The target is IMP cyclohydrolase from Methanococcales.

Target sequence: MYIGRFLVLGKTDEGNPFVTYRVSSRSFPNRVAKVMNDETVAILPKDLEEMFKNPYITYNCVKLVGDVAVATNGSHTDIIADKIKLGLPIRDALSYSLLTMDYEKDDYNTPRIAVVITKDEAYMGYVTDSDVRIKKVELEAGKAYYLSVYEACKITEHQVISVTGKTAEEVTKFVMDYEEFEKPVTAATVLVKDGFKLATI

Starting nanobody, numbered sequentially along the chain: QVQLVESGGALVQPGGSLRLSCAASGFTSDLAILRWYRQAPGKEREWVAGMLRYDGFTSYEDSVKGRFTISRDDARNTVYLQMNSLKPEDTAVYYCNVFIERDYWGQGTQVTVSS

In silico complex, binder last:
Amino acid sequence: MYIGRFLVLGKTDEGNPFVTYRVSSRSFPNRVAKVMNDETVAILPKDLEEMFKNPYITYNCVKLVGDVAVATNGSHTDIIADKIKLGLPIRDALSYSLLTMDYEKDDYNTPRIAVVITKDEAYMGYVTDSDVRIKKVELEAGKAYYLSVYEACKITEHQVISVTGKTAEEVTKFVMDYEEFEKPVTAATVLVKDGFKLATI
Amino acid sequence: QVQLVESGGALVQPGGSLRLSCAASGFTSDLAILRWYRQAPGKEREWVAGMLRYDGFTSYEDSVKGRFTISRDDARNTVYLQMNSLKPEDTAVYYCNVFIERDYWGQGTQVTVSS
């Protein structure tokens, strides 16, 4: 099944919250997730010269702000993170950011999807050309929601998978290798286990 | 608010050197892409040089490679273009550009290479 770019939000079997962002693409396989510093993961082109030709394929996909982690499919990562830094509640940071930025008014009307986690809380959100939703979700050990652009742009218990892996690296590999979802390119994980642990493939 | 102001354009003789400056303020993103463009009379604006703010990776258009150098001074929030071995075909208005989710442009500075 091809679902494009998506977020996986869940807990390990040990009960550690995580989010993984995976880029899947038929058309643009030249991207890589890179840890830019201890608080930021970005999506970059593999060939850095392409940033000068098409800079729109570059964005932060993960940002950490204190005890809060933000993961998204675009530049709204920065906007959500900034509102959290200013002290807004997570629900409000998601709501204002998604409404203000709106969906990507590109040829595909690309939705903006987002996840925000702490050690105790998890939120999912999206904006499309017709819908906006923000929801606090409950996580079950060994399970994860998935939320994608286009056909799986929903927050529902029908979009739940079983997850394996104990470390950020293992969870990232699990999501990258998840057989049901086609055309993996790169992934980034933030895992809550004695602070935040970042991993990329 | 991103603001870009170029300076340093001048009339120079062939083989001469010139350094352009771009005062660039109103952004802090590590993903900023710093670029110089130029536009000769009657031609399309063309890319000249670029730098990723993140790690300093640079790239150049083939006709200026080895002659031009893009650099920056973060303490002064300034981007430079050092132009050496100037040729008449380098005559153009030079534009500073910063990309952060969208393009930001300066107003340009004129470089004229002529005897």
């Amino acid at each position: 099944m091809y679902i494009g770019r998506f977020l996986v939000l869940g807990k390990t079997d040990e009960g550690n919250p995580f989010v993984t962002y995976r880029v899947s693409s038929r058309s643009f396989p030249n991207r890589v997730a890179k840890v830019m510093n201890d608080e930021t993961v970005a999506i970059l082109p593999k060939d850095l010269e392409e940033m000068f030709k098409n800079p729109y394929i570059t964005y932060n996909c993960v940002k950490l702000v204190g005890d809060v982690a933000v993961a998204t499919n675009g530049s709204h990562t920065d906007i959500i993170a900034d509102k959290i830094k200013l002290g807004l509640p997570i629900r409000d940071a998601l709501s204002y950011s998604l409404l203000t930025m709106d969906y990507e008014k590109d040829d595909y009307n690309t939705p903006r999807i987002a996840v925000v986690i702490t050690k105790d809380e998890a939120y999912m959100g999206y904006v499309t050309d017709s819908d906006v939703r923000i929801k606090k979700v409950e996580l079950e050990a060994g399970k994860a929601y998935y939320l994608s652009v286009y056909e799986a742009c929903k927050i529902t218990e029908h979009q739940v998978i079983s997850v394996t892996g104990k470390t950020a690296e293992e969870v990232t590999k699990f999501v990258m290798d998840y057989e049901e979802f086609e055309k993996p390119v790169t992934a980034a994980t933030v895992l809550v286990k004695d602070g935040f642990k970042l991993a990329t493939i | 608010q991103v603001q870009l102001v170029e300076s340093g354009g001048a009339l120079v003789q062939p083989g001469g050197s010139l350094r352009l400056s771009c005062a660039a303020s109103g952004f802090t993103s590590d993903l900023a892409i710093l670029r110089w463009y130029r536009q000769a009379p009657g031609k399309e604006r063309e890319w000249v040089a670029g730098m990723l703010r993140y790690d300093g990776f640079t790239s150049y258009e083939d006709s200026v490679k080895g002659r031009f150098t893009i650099s920056r001074d973060d303490a002064r929030n300034t981007v430079y273009l050092q132009m050496n071995s100037l040729k008449p075909e380098d005559t153009a208005v030079y534009y500073c550009n910063v990309f952060i989710e969208r393009d930001y442009w300066g107003q340009g500075t004129q470089v004229t290479v002529s005897s």

Every structure and effect described here is a computed prediction, and none comes from measurement.

## Mutant 1: R53K

Should R53K be considered a predicted gain-of-binding mutation?

No, it is predicted to lose binding. The binder's R53, in CDR2, has no steady contact with the target, and with lysine the complex cannot be modelled confidently. The positive charge is kept, and the contacts do not explain the loss. The starting design remains the parent sequence.

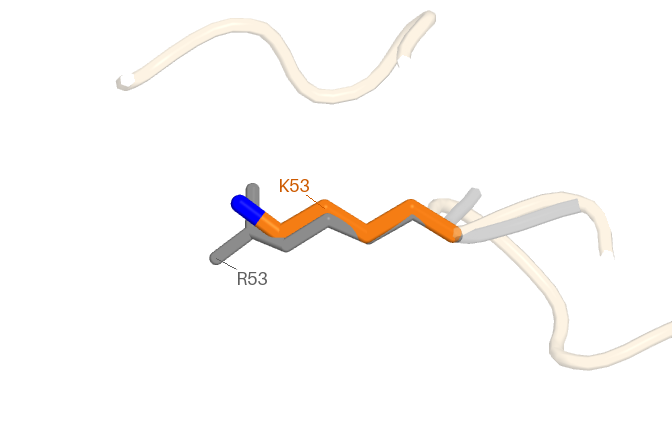
R53K laid onto the parent's pose, with the old side chain gray and the new one orange; target residues, blue in the close-ups, are too distant to be drawn here. Here and below, any dashes link polar atoms that lie close in one sampled model; the text follows the consensus of the predictions, so the two can differ.

## Mutant 2: Y54F and F57D

Do Y54F and F57D together tend to improve or spoil predicted binding?

They tend to improve it. In CDR2, the binder's Y54 lies against target K34 and M36; without the hydroxyl, F54 lies against V35, M36 and N37. The binder's F57 covers target L48, E49 and F52, whereas D57 keeps L48 and forms a salt bridge with K34. The pose shifts, rearranging CDR1 contacts too. Both a less polar ring and a complementary charge could help, and this mutant cannot separate them. It becomes the parent sequence.

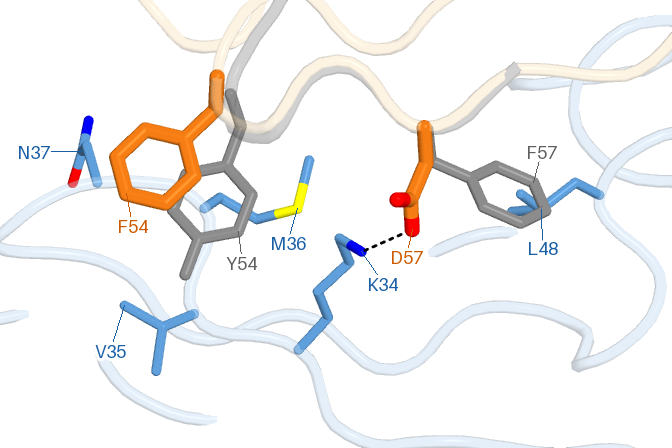
Y54F and F57D, with the old binder laid onto the new pose, beside target K34, V35, M36, N37 and L48.

## Mutant 3: L52T

Would you expect L52T to loosen the binder's hold on the target?

Yes, the predicted hold is much looser. The binder's L52, in CDR2, rests against target K34, M51 and F52, and the threonine mutant has no reliable pose. A shorter, more polar side chain probably covers this largely hydrophobic patch poorly. The parent sequence keeps L52.

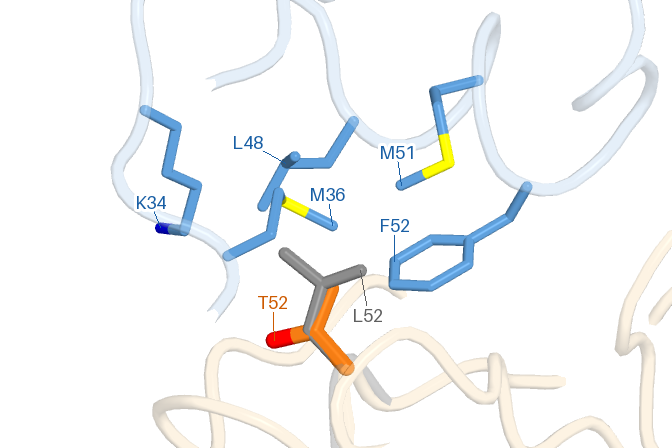
L52T laid onto the parent's pose, with target K34, M36, L48, M51 and F52.

## Mutant 4: L52F

In the computational model, does L52F tighten or loosen the complex?

It loosens the complex. Phenylalanine is hydrophobic, like the leucine that meets target K34, M51 and F52, yet the mutant cannot be placed with confidence. Together with L52T, this suggests that shape matters as well, and that a rigid ring is too bulky here. The mutation is dropped.

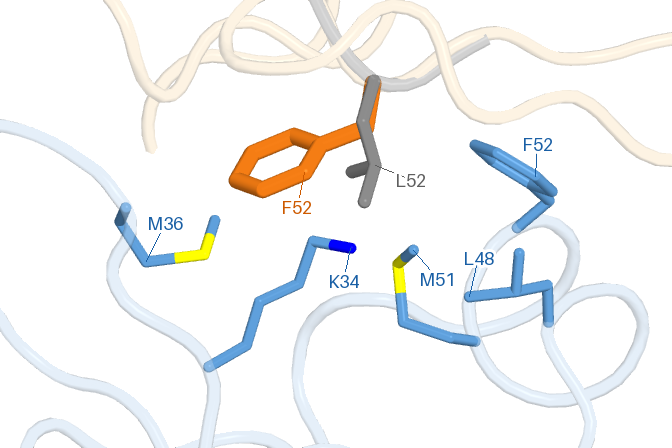
L52F laid onto the parent's pose, with target K34, M36, L48, M51 and F52.

## Mutant 5: F54I

Is F54I favourable or unfavourable for predicted binding?

Unfavourable. The binder's F54 spans target V35, M36 and N37, while I54 reaches only M36. A compact, branched side chain seems unable to cover as much of this strand as the flat ring. F54 stays.

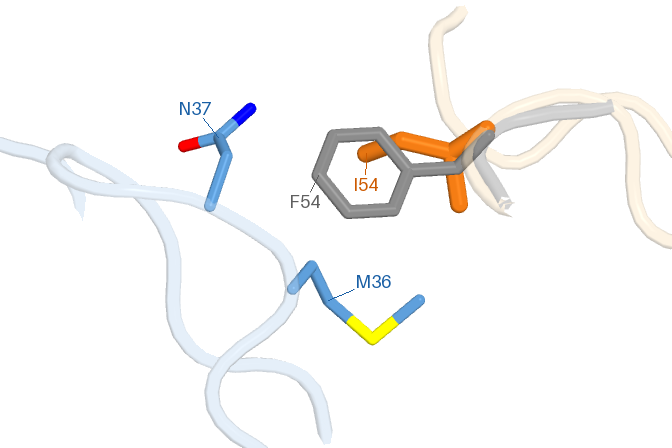
F54I, with the old binder laid onto the new pose, beside target M36 and N37.

## Mutant 6: S59H

Does S59H count as a gain-of-binding mutation in the model?

No, it brings a large predicted loss. The binder's S59, in CDR2, sits against L48 and F52 of a target helix, and histidine leaves the pose uncertain. Its ring may need more room than the helix allows. The parent sequence is unchanged.

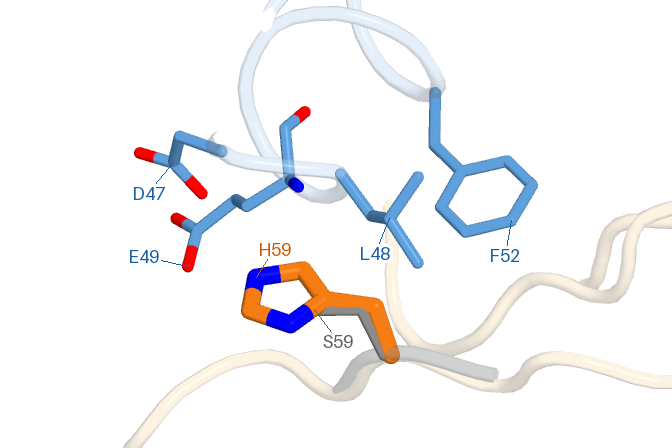
S59H laid onto the parent's pose, with target D47, L48, E49 and F52.

## Mutant 7: D55S

Is D55S predicted to improve or spoil binding?

It tends to improve it. The binder's D55, in CDR2, forms a salt bridge with target K34, whereas S55 only grazes L48. The pose shifts: binder L31 trades target M36 for A42 and Y59, binder I33 regains M51, and binder R35 loses its packing and backbone hydrogen bond with target F52. An exposed salt bridge often contributes little, so the new seating may outweigh its loss. This mutant becomes the parent sequence.

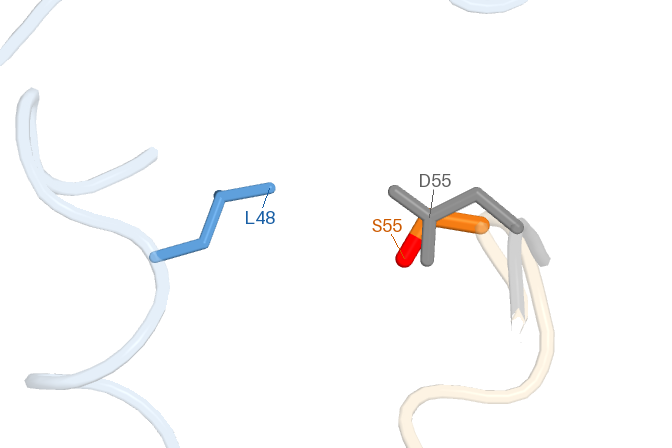
D55S, with the old binder laid onto the new pose, beside target L48.

## Mutant 8: S59A

Would you expect S59A to weaken the binder's grip?

No, the predicted grip is about the same. The binder's S59 now hydrogen-bonds to target E49 and touches F52. Alanine gives up that bond but nestles against L48, E49 and F52, and a shift in pose swaps several CDR1 contacts. Given S59H, small size appears to matter more here than the hydroxyl. The parent sequence retains S59.

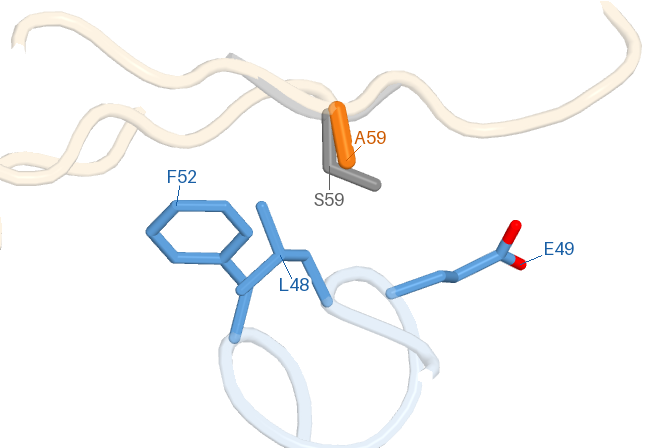
S59A, with the old binder laid onto the new pose, beside target L48, E49 and F52.

## Mutant 9: R35F

Does R35F tighten or loosen the modelled complex?

It tightens the complex. The binder's R35, in CDR1, hardly reaches target F52 in the parent sequence, while F35 packs against it. An aromatic neighbour probably suits that nonpolar ring better than a flexible, charged side chain does. R35F is carried forward.

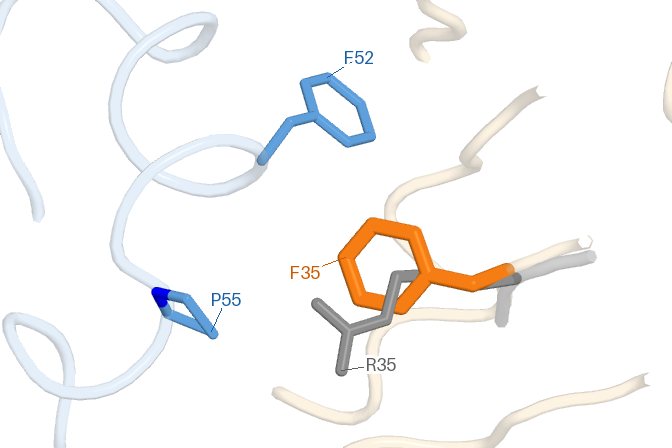
R35F beside target F52 and P55.

## Mutant 10: T58V and R102A

Are T58V and R102A together favourable or unfavourable in the prediction?

Neither; the pair looks neutral. At binder position 58, in CDR2, threonine and valine both just brush target F52. In CDR3, binder R102 skims target Y56, and A102 has no lasting contact. Both positions are peripheral, which may be why little changes. Neither mutation is kept.

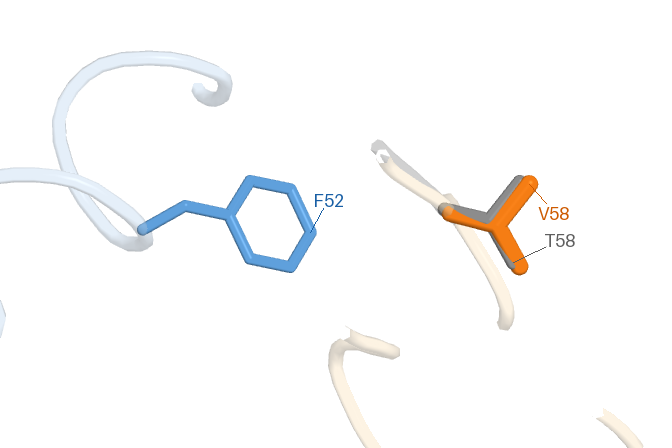
T58V beside target F52.

## Mutant 11: E101Y

Should E101Y be considered a predicted gain-of-binding mutation?

Yes, it gains binding in the model. The binder's E101, in CDR3, touches target S75 but puts a negative charge near D78. Y101 lies against target Y59, S75 and D78, and hydrogen-bonds to D78. The gain probably comes from replacing repulsion with a hydrogen bond while adding ring contacts. This mutant becomes the parent sequence.

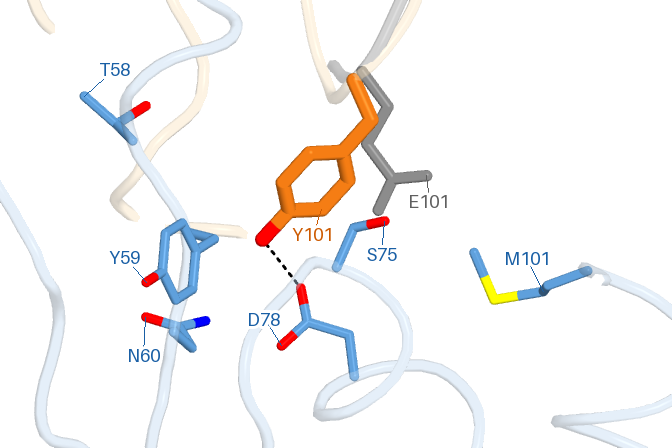
E101Y with target T58, Y59, N60, S75, D78 and M101.

## Mutant 12: G50A

Does G50A tend to improve or spoil computed binding?

It tends to spoil it. The binder's G50, in CDR2, scarcely meets target F52, and A50 does pack against it. However, binder F35 loses its own contact with that ring, and binder S59 loses its hydrogen bond to target E49. The added methyl seems to crowd out better interactions. G50 stays.

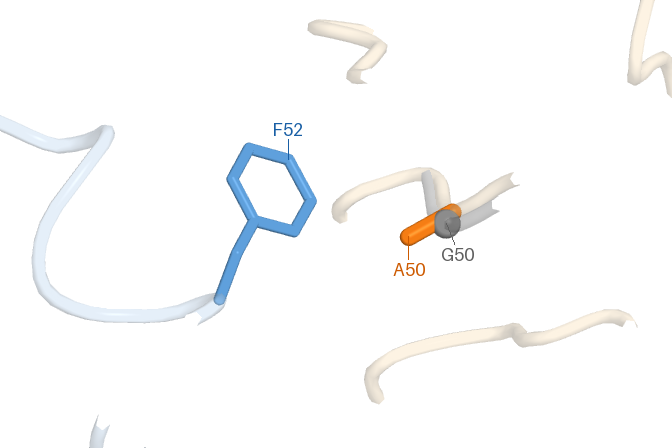
G50A beside target F52.

## Mutant 13: F54Y

Would you expect F54Y to loosen the binder's hold?

Yes, the predicted hold loosens greatly. The binder's F54 now sits among target M36, L44, L48 and M51. Tyrosine keeps both methionines and reaches K34, but loses both leucines. Its hydroxyl is probably unwelcome in this hydrophobic pocket. This supports a role for Y54F in mutant 2, although the pose has since changed. The parent sequence keeps F54.

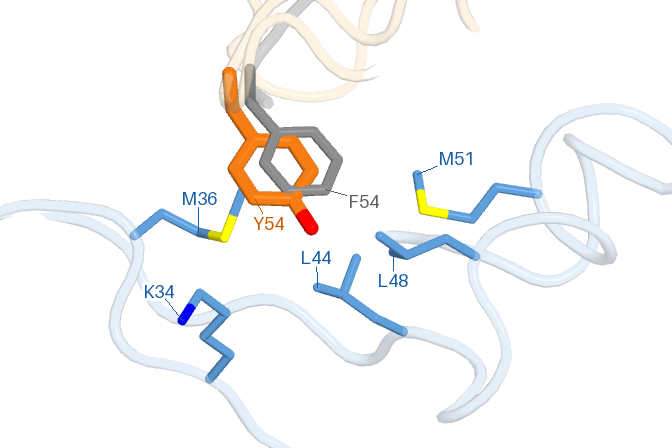
F54Y with target K34, M36, L44, L48 and M51.

## Mutant 14: F54W and T58W

In the computational model, do F54W and T58W together tighten or loosen the complex?

They loosen it greatly. Binder W54 keeps target M36 and M51 but loses L44 and L48, while binder W58, like the threonine before it, makes only glancing contacts. Despite a few new contacts elsewhere, binder L31 loses target A42, I33 loses M51, and S59 loses its bond to E49. Tryptophan may be too large for the pocket at 54, but neither mutation can be blamed alone. Both are dropped.

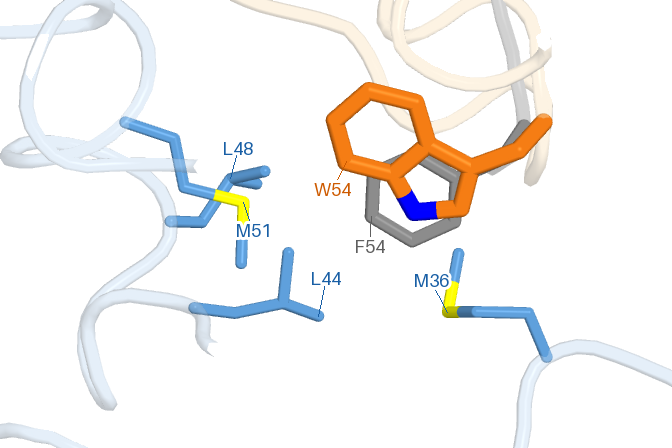
F54W with target M36, L44, L48 and M51.

## Mutant 15: L52S

Is L52S favourable or unfavourable for predicted binding?

Strongly unfavourable. The binder's L52 now contacts target L48, M51 and F52, and serine yields no trustworthy pose. As with threonine, a small polar side chain probably leaves this hydrophobic face uncovered. The parent sequence stands.

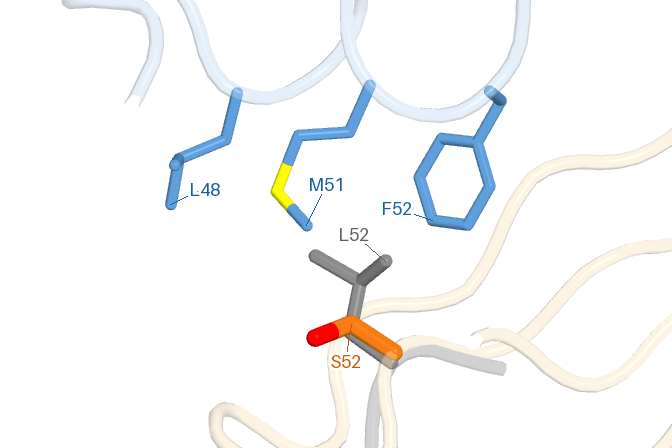
L52S laid onto the parent's pose, with target L48, M51 and F52.

## The resulting design

The best design is mutant 11, which carries R35F, Y54F, D55S, F57D and E101Y. Its predicted binding is far better than that of the starting design, and its interface is modelled with confidence.

Final sequence: QVQLVESGGALVQPGGSLRLSCAASGFTSDLAILFWYRQAPGKEREWVAGMLRFSGDTSYEDSVKGRFTISRDDARNTVYLQMNSLKPEDTAVYYCNVFIYRDYWGQGTQVTVSS

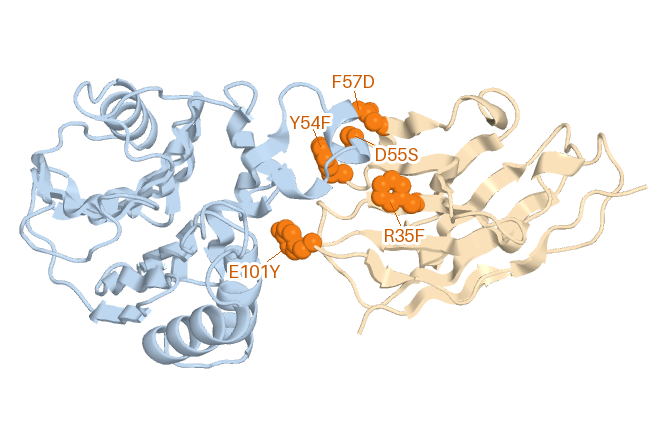
The final complex, with the target pale blue, the binder pale orange and the side chains that differ from the start as orange spheres.

## What this target wants

The predictions favour hydrophobic coverage of the target helix bearing L48, M51 and F52, supplied by binder I33, F35, L52 and F54. Leucine at 52 outperforms both small polar residues and phenylalanine. At 54, phenylalanine fits among target M36, L44, L48 and M51 better than tyrosine, and it also beats isoleucine in an earlier pose.

Around this core, binder L31 meets target A42 and Y59, and binder F99 meets P55 and Y56, though neither position is varied. Binder position 101 favours tyrosine, which can both pack and hydrogen-bond to target D78. The binder residues close to the helix do best when small: glycine at 50, and serine or alanine at 59.

The predictions argue against added bulk at binder positions 50 and 59, hydroxyls at 52 and 54, and a negative charge facing target D78. They also favour keeping binder R53 over lysine, for reasons the contacts do not show, while the salt bridge from binder position 55 to target K34 appears dispensable.